The starting design was a 79-residue minibinder set against Caspase recruitment domain-containing protein 14-like from Boreoeutheria, of which the sequence here may be a single domain. The structures and binding effects below, however believable, were all computed rather than measured.

Target sequence: MCFWAENCFTLAPYTLVHPHRPARPRPVLFVPRVVGKILSKKLSLLQGFKQCPAEYLSQEEYVTWSQRGDIIQEGESIGDHHWVTRHAVESLMNTSTHALLDVRLDSVRVLHRMDIFPIIIHVSVNEKTAKRLRKGLQRLGTSEEQLLEAARQEEGELDRVPCLYSSLASDNWSDLDSLLSCVRLAIADEQKKVVWTEQSPC

Starting binder: MLTLDDAERRFRDAAPENVEISREGSQLKVESPSNDISIYFGKHGGIVTARIETPDSKQLLVEDVDEEVLEDLIELVRR

The binder lay with its fifth strand alongside a target loop, its Gln59 and Leu61 making backbone hydrogen bonds to target Thr15 and Val17. Between them, binder Leu60 rested against target Thr15, Val17 and Leu164. At one end of the strand, binder Lys58 hydrogen-bonded to the backbone of target Leu158, Asp159 and Val161. The binder's second helix covered target Trp196, with Asp72 and Glu75 forming salt bridges to target Arg21.

Each variant was built on the baseline, meaning the best design so far. Substitutions always refer to the binder.

## Positions 61 and 72

With p.Leu61Arg+p.Asp72Trp, the binder was predicted to fall far short of the baseline. Binder Arg61 kept leucine's contacts and added a hydrogen bond to the backbone of target Tyr14. On the helix, Trp72 still touched target Pro19, Val194 and Trp196 but could not form the salt bridge to Arg21. Placing a charge against target Leu16 may have been costly, though the pairing left the cause open.

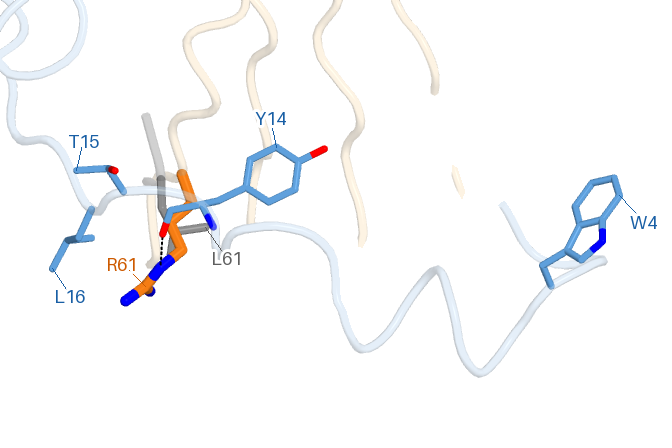
The p.Leu61Arg substitution beside target Tyr14, Thr15 and Leu16, with the old side chain gray, the new one orange and target residues blue. Each close-up shows one of several predicted models, with close polar atoms joined by dashes; the discussion ignores those that don't recur across predictions.

## Positions 58 and 59

Set against the baseline, p.Lys58Tyr+p.Gln59Tyr was modelled as binding much more weakly. The complex could not be placed reliably, so there were no new contacts to read. Tyrosine lacks the charged amino group with which binder Lys58 had bonded to the target backbone, a plausible loss, but either substitution could have contributed.

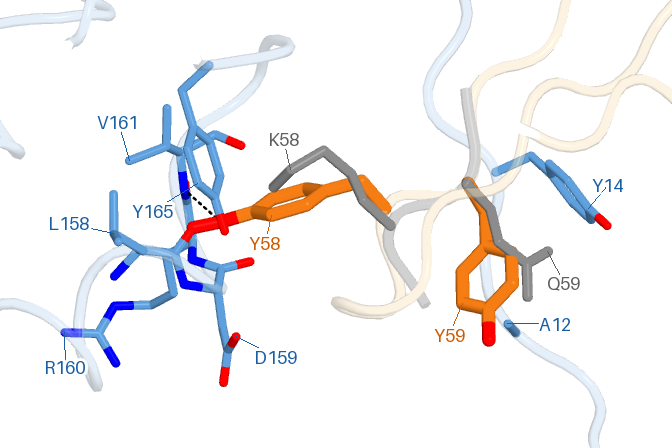
The p.Lys58Tyr+p.Gln59Tyr substitutions with target Tyr14, Leu158, Asp159, Val161 and Tyr165.

## Position 24

In the presence of p.Glu24Lys, predicted binding appeared unaffected. Neither side chain at this first-strand position made lasting contact with the target, which probably explains why reversing the charge mattered so little. The starting design remained the baseline.

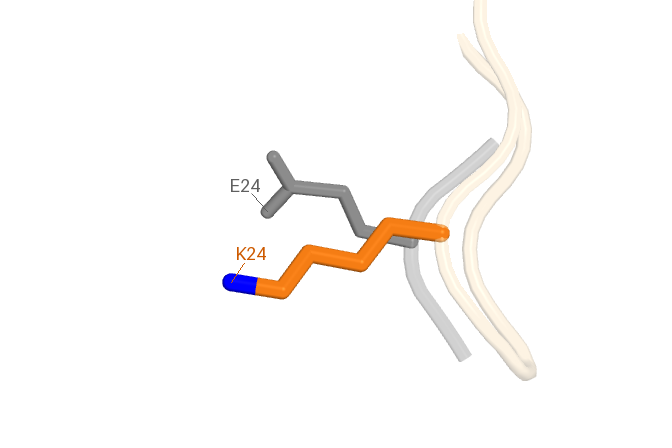
The p.Glu24Lys substitution, with no target residue near enough to draw.

## Positions 53 and 59

Predicted affinity improved after p.Glu53Asp+p.Gln59Lys. On the fourth strand, binder Glu53 had made no stable contact, whereas the shorter Asp53 touched and hydrogen-bonded to target Tyr14. Binder Lys59 retained glutamine's contact with that ring and its backbone bond to target Thr15. An unfavorable approach between binder Asp56 and target Asp159 also disappeared, although binder Arg79 drew near the like-charged target Lys193. Neither substitution could be credited alone, and both entered the baseline.

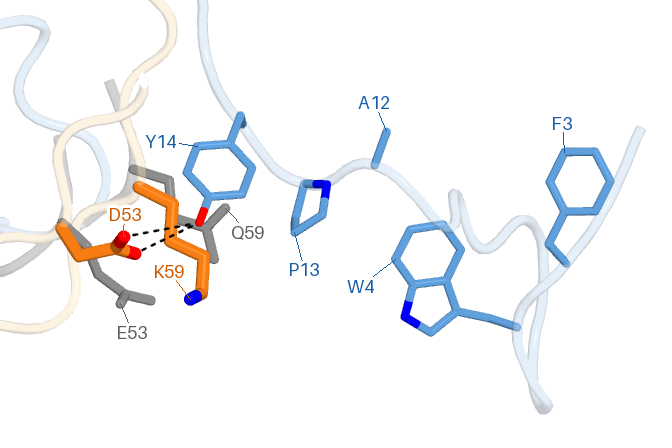
The p.Glu53Asp+p.Gln59Lys substitutions near target Phe3, Trp4, Pro13 and Tyr14.

## Positions 61 and 69

The computed effect of p.Leu61Gln+p.Val69Ile was to weaken binding. Binder Gln61 preserved the backbone bonds and the contacts with target Tyr14 and Leu16, while Ile69, like valine, only grazed target Pro19 and Trp196. The contacts did not explain the decline, though a polar amide may be a poorer neighbor for target Leu16 than leucine was.

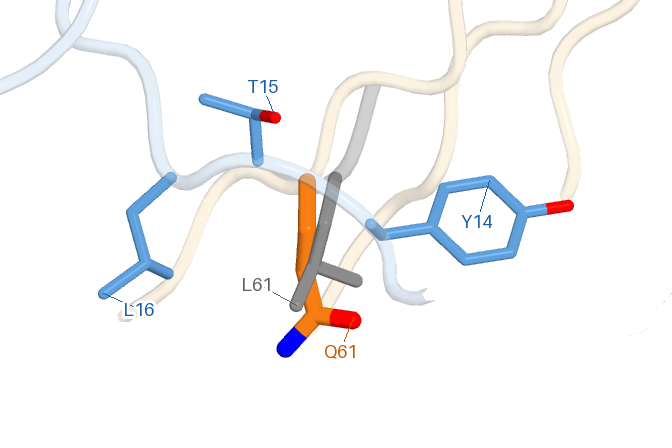
The p.Leu61Gln substitution beside target Tyr14, Thr15 and Leu16.

## Position 60

Carrying p.Leu60Trp, the binder outperformed the baseline in the predictions. In the baseline, binder Leu60 had touched target Val17 and Leu164. Tryptophan kept both and extended to target Thr15, Cys163 and Glu198, suggesting that its broad ring filled space between the target's loops that leucine had left open. Nearby, binder Thr54 settled against target Leu164. This single substitution was carried forward.

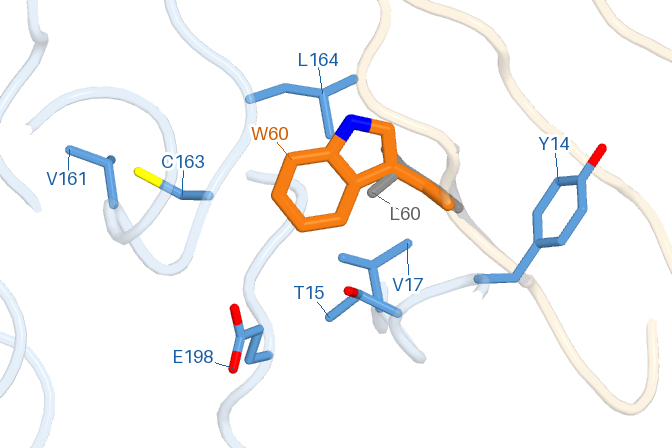
The p.Leu60Trp substitution among target Thr15, Val17, Cys163, Leu164 and Glu198.

## Positions 51 and 61

Compared with this new baseline, p.Arg51Tyr+p.Leu61Trp was expected to bind more weakly. Binder Tyr51 lay against target Tyr14, as arginine had, and Trp61 spread beyond target Leu16 onto Tyr14 and Thr15. Meanwhile, binder Trp60 lost touch with target Thr15, and binder Leu76 with target Trp196. A second tryptophan on the strand may have been awkward to accommodate, but its effect was not isolated.

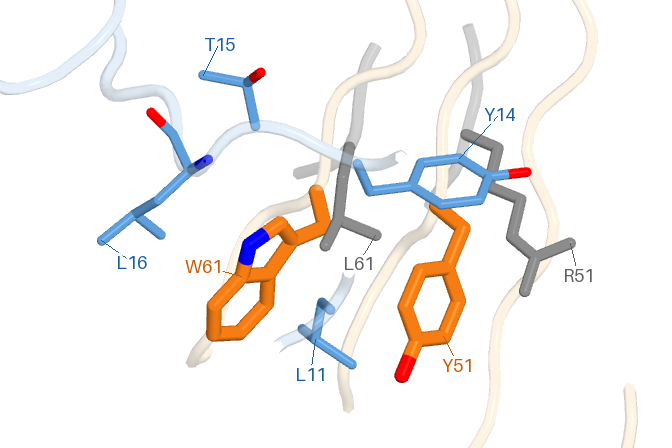
The p.Arg51Tyr+p.Leu61Trp substitutions beside target Leu11, Tyr14, Thr15 and Leu16.

## Positions 61 and 62

With p.Leu61Phe+p.Val62Ala present, modelled binding looked about the same. Binder Phe61 added contact with target Tyr14 and Thr15 while keeping the backbone bonds. The small Ala62 only brushed target Trp196, which valine had leaned against. A gain and a loss may have cancelled, or neither mattered much. The baseline was kept.

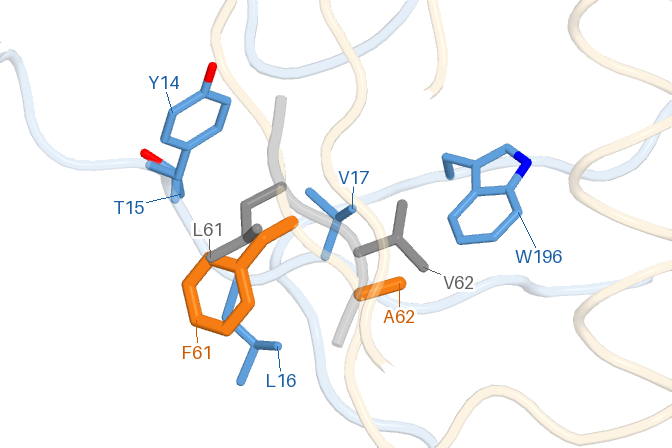
The p.Leu61Phe+p.Val62Ala substitutions with target Tyr14, Thr15, Leu16, Val17 and Trp196.

## Position 53

Predicted affinity was essentially unchanged after p.Asp53Lys. In this baseline, binder Asp53 only skimmed target Tyr14, and lysine found no stable partner. Tolerance of the opposite charge suggested that the aspartate contributed little by this stage, although it stayed in the design.

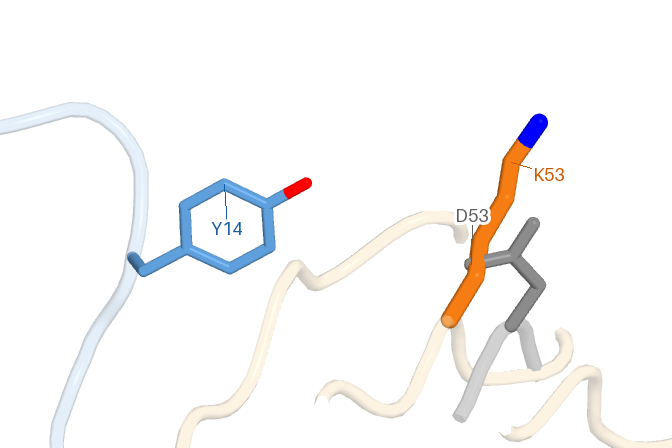
The p.Asp53Lys substitution near target Tyr14.

## Position 58

What p.Lys58Phe did to predicted binding was to weaken it sharply. Binder Lys58 had donated hydrogen bonds to the backbone of target Leu158, Asp159 and Val161, at the end of a helix, where exposed carbonyl oxygens typically welcome a positive charge. Phenylalanine has no donor in its side chain and made only glancing contact. Farther off, binder Glu75 lost its salt bridge to target Arg21.

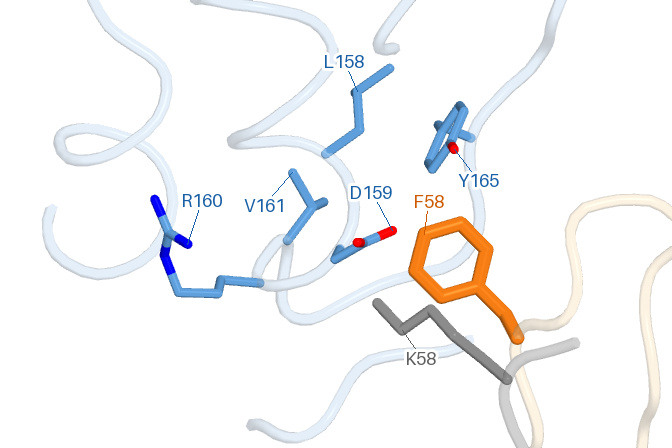
The p.Lys58Phe substitution beside target Leu158, Asp159, Arg160, Val161 and Tyr165.

## Another residue at position 58

The p.Lys58Glu variant underperformed the baseline in the modelling. Binder Glu58 lost the same backbone bonds and scarcely reached target Asp159, and the binder shifted on the target. Charge repulsion was unlikely to be the whole story, since neutral phenylalanine had suffered a larger drop. The shared feature was the loss of lysine's hydrogen bonds.

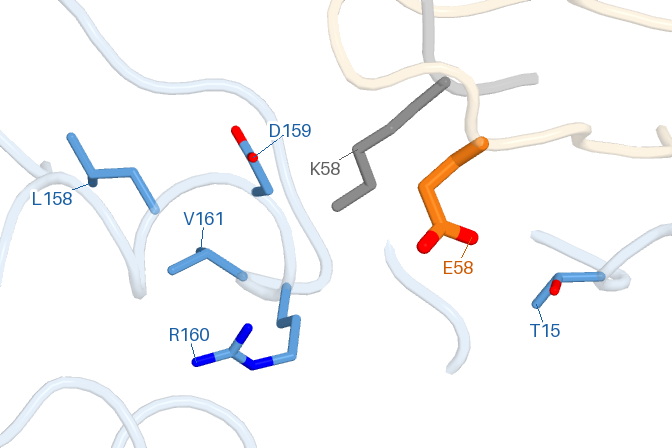
The p.Lys58Glu substitution near target Thr15, Leu158, Asp159 and Val161.

## Positions 51 and 59

Next to the baseline, p.Arg51Leu+p.Lys59Tyr was predicted to bind far more weakly. The binder adopted a different pose, with both positions leaving target Tyr14 for Trp196. The backbone of binder Tyr59 now paired with target Val17 instead of Thr15, putting the strand out of its former register. Both variants containing Tyr59 had fared very poorly, though each carried another substitution.

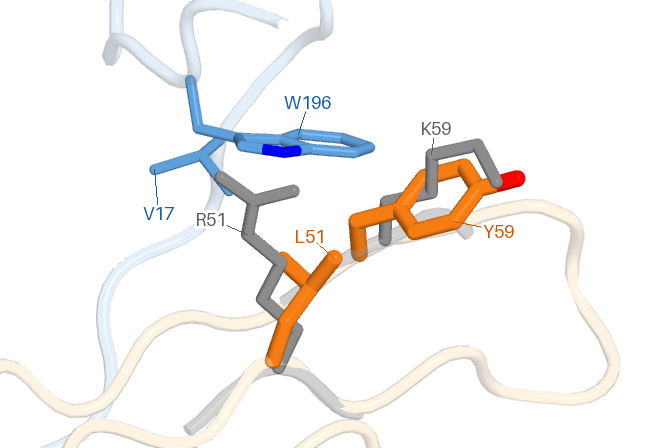
The p.Arg51Leu+p.Lys59Tyr substitutions with target Val17 and Trp196, the old binder overlaid on the new pose.

## Positions 73 and 75

In the presence of p.Leu73Glu+p.Glu75Asn, computed binding appeared diminished. Binder Glu73 still touched target Trp196, but put a carboxylate where a nonpolar side chain had met the ring. Binder Asn75 kept the hydrogen bond to the backbone of target Val194, while losing the salt bridge to Arg21 and the contact with Lys193. Either change on the helix could have been responsible.

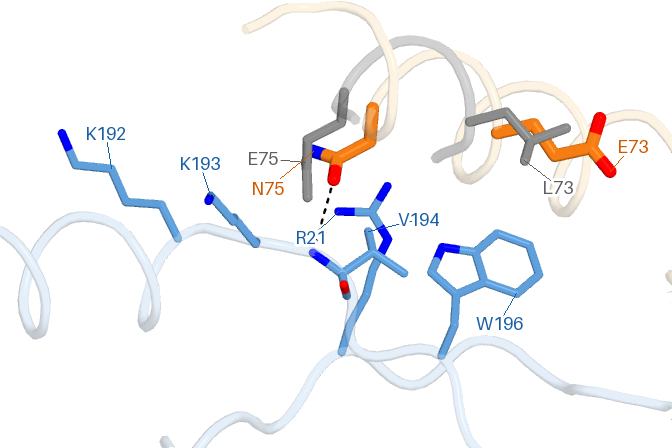
The p.Leu73Glu+p.Glu75Asn substitutions near target Arg21, Lys193, Val194 and Trp196.

## Positions 60 and 72

Expected affinity was greatly reduced after p.Trp60Leu+p.Asp72Ala. Of tryptophan's partners, binder Leu60 retained only target Val17. Binder Ala72 stayed against target Pro19, Val194 and Trp196 without the salt bridge to Arg21. Undoing the earlier gain at position 60 probably accounted for some of the drop, with alanine's share unknown.

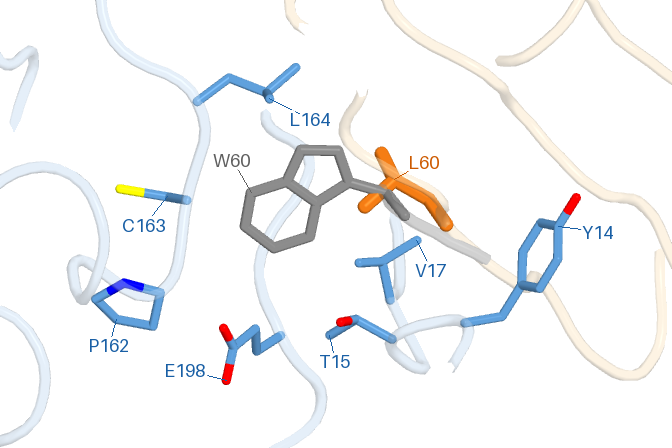
The p.Trp60Leu substitution among target Thr15, Val17, Cys163, Leu164 and Glu198.

## Another pair at positions 51 and 61

The predicted effect of p.Arg51Met+p.Leu61Phe was to leave binding about as it was. Binder Met51 took over the contact with target Tyr14, and Phe61 kept the backbone bonds and the contact with target Leu16. The binder shifted, bringing its Gln27 and Lys29 against target Trp4 while its Lys58 let go of target Asp159. That exchange brought no evident advantage, and the baseline stood.

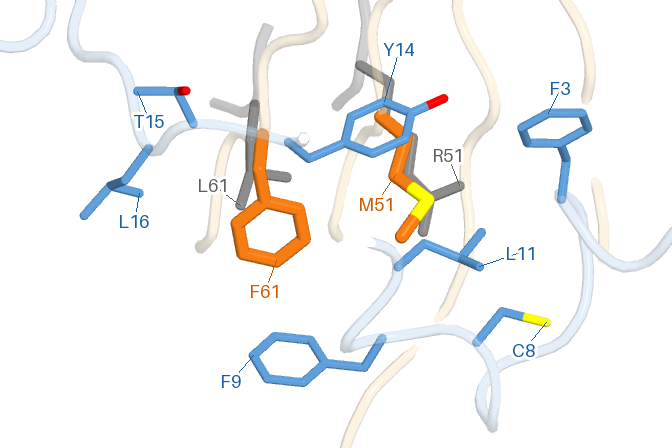
The p.Arg51Met+p.Leu61Phe substitutions near target Phe3, Leu11, Tyr14 and Leu16.

## Positions 56 and 62

With p.Asp56Val+p.Val62Phe, the binder fell far behind the baseline in predicted binding. No dependable placement emerged, so any explanation was tentative. Valine could not reproduce the hydrogen bond from the binder's loop residue Asp56 to target Tyr165, though other variants had lost that bond without penalty. Phenylalanine may have been too large for the space binder Val62 occupied beside target Trp196.

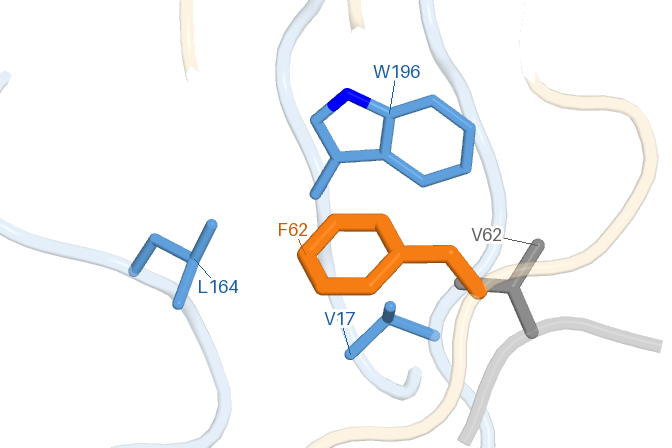
The p.Val62Phe substitution with target Val17, Leu164 and Trp196.

## Position 51

The p.Arg51Phe variant and the baseline were modelled as binding about equally. Binder Phe51 rested on target Tyr14 as arginine had, and the binder shifted so that its Gln27 and Tyr40 met target Trp4. The positive charge at position 51 therefore seemed dispensable, but the ring earned no place in the baseline.

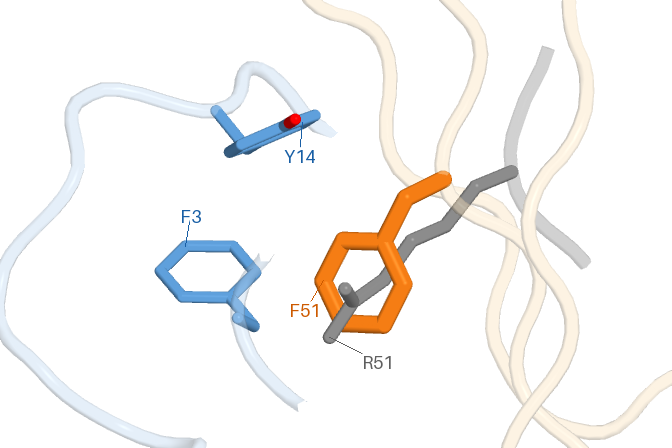
The p.Arg51Phe substitution beside target Phe3 and Tyr14.

## Positions 53 and 72

In the presence of p.Asp53Glu+p.Asp72Trp, predicted binding appeared unaffected. Binder Glu53 made no lasting contact, and Trp72 kept aspartate's contacts with target Pro19, Val194 and Trp196. The salt bridges from binder positions 72 and 75 to target Arg21 both vanished, so they seemed inessential here. This also pointed to Arg61 as the likelier problem in the first variant, although the baseline had changed since then.

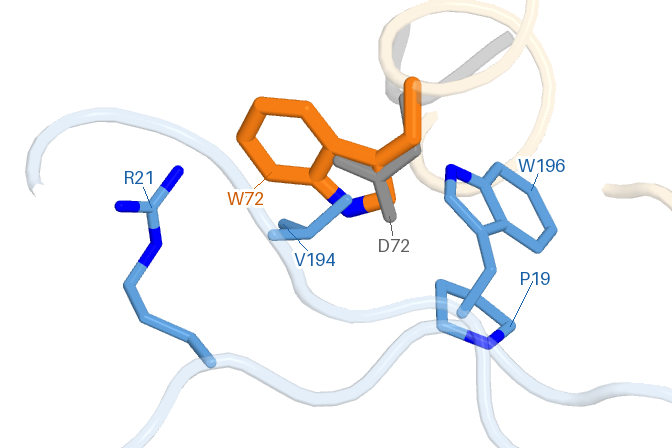
The p.Asp72Trp substitution among target Pro19, Arg21, Val194 and Trp196.

## The resulting design

The best design carried p.Glu53Asp+p.Gln59Lys+p.Leu60Trp. It was predicted to bind far better than the starting binder, with a confidently modelled interface.

Final binder: MLTLDDAERRFRDAAPENVEISREGSQLKVESPSNDISIYFGKHGGIVTARIDTPDSKKWLVEDVDEEVLEDLIELVRR

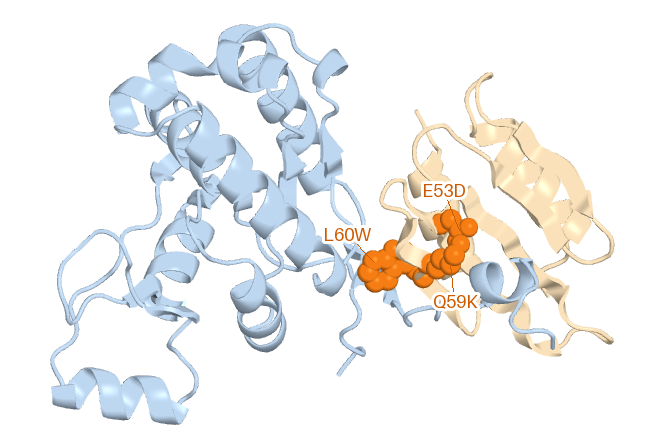
The whole final complex, with the target pale blue, the binder pale orange and the side chains that differ from the start as orange spheres.

## What this target wants

The predictions favored a binder strand paired through the backbone of positions 59 and 61 with target Thr15 and Val17. The clearest side-chain preferences were lysine at binder position 58, donating hydrogen bonds to the backbone of target Leu158, Asp159 and Val161, and tryptophan at 60, spanning the target surface from Val17 to Cys163 and Leu164. Aromatic or acidic replacements at 58 were disfavored.

The remaining evidence came mostly from paired substitutions. At binder position 59, it favored lysine against target Tyr14 and warned against tyrosine. At 61, leucine or phenylalanine suited target Leu16, while arginine, glutamine and tryptophan appeared only in variants predicted to bind more weakly. Around target Trp196, the safer choices were a small nonpolar residue at binder position 62 and leucine at 73, with Glu75 retained nearby. Binder positions 24, 51, 53 and 72 each accepted at least one very different side chain, so the predictions left more freedom there than along the paired strand.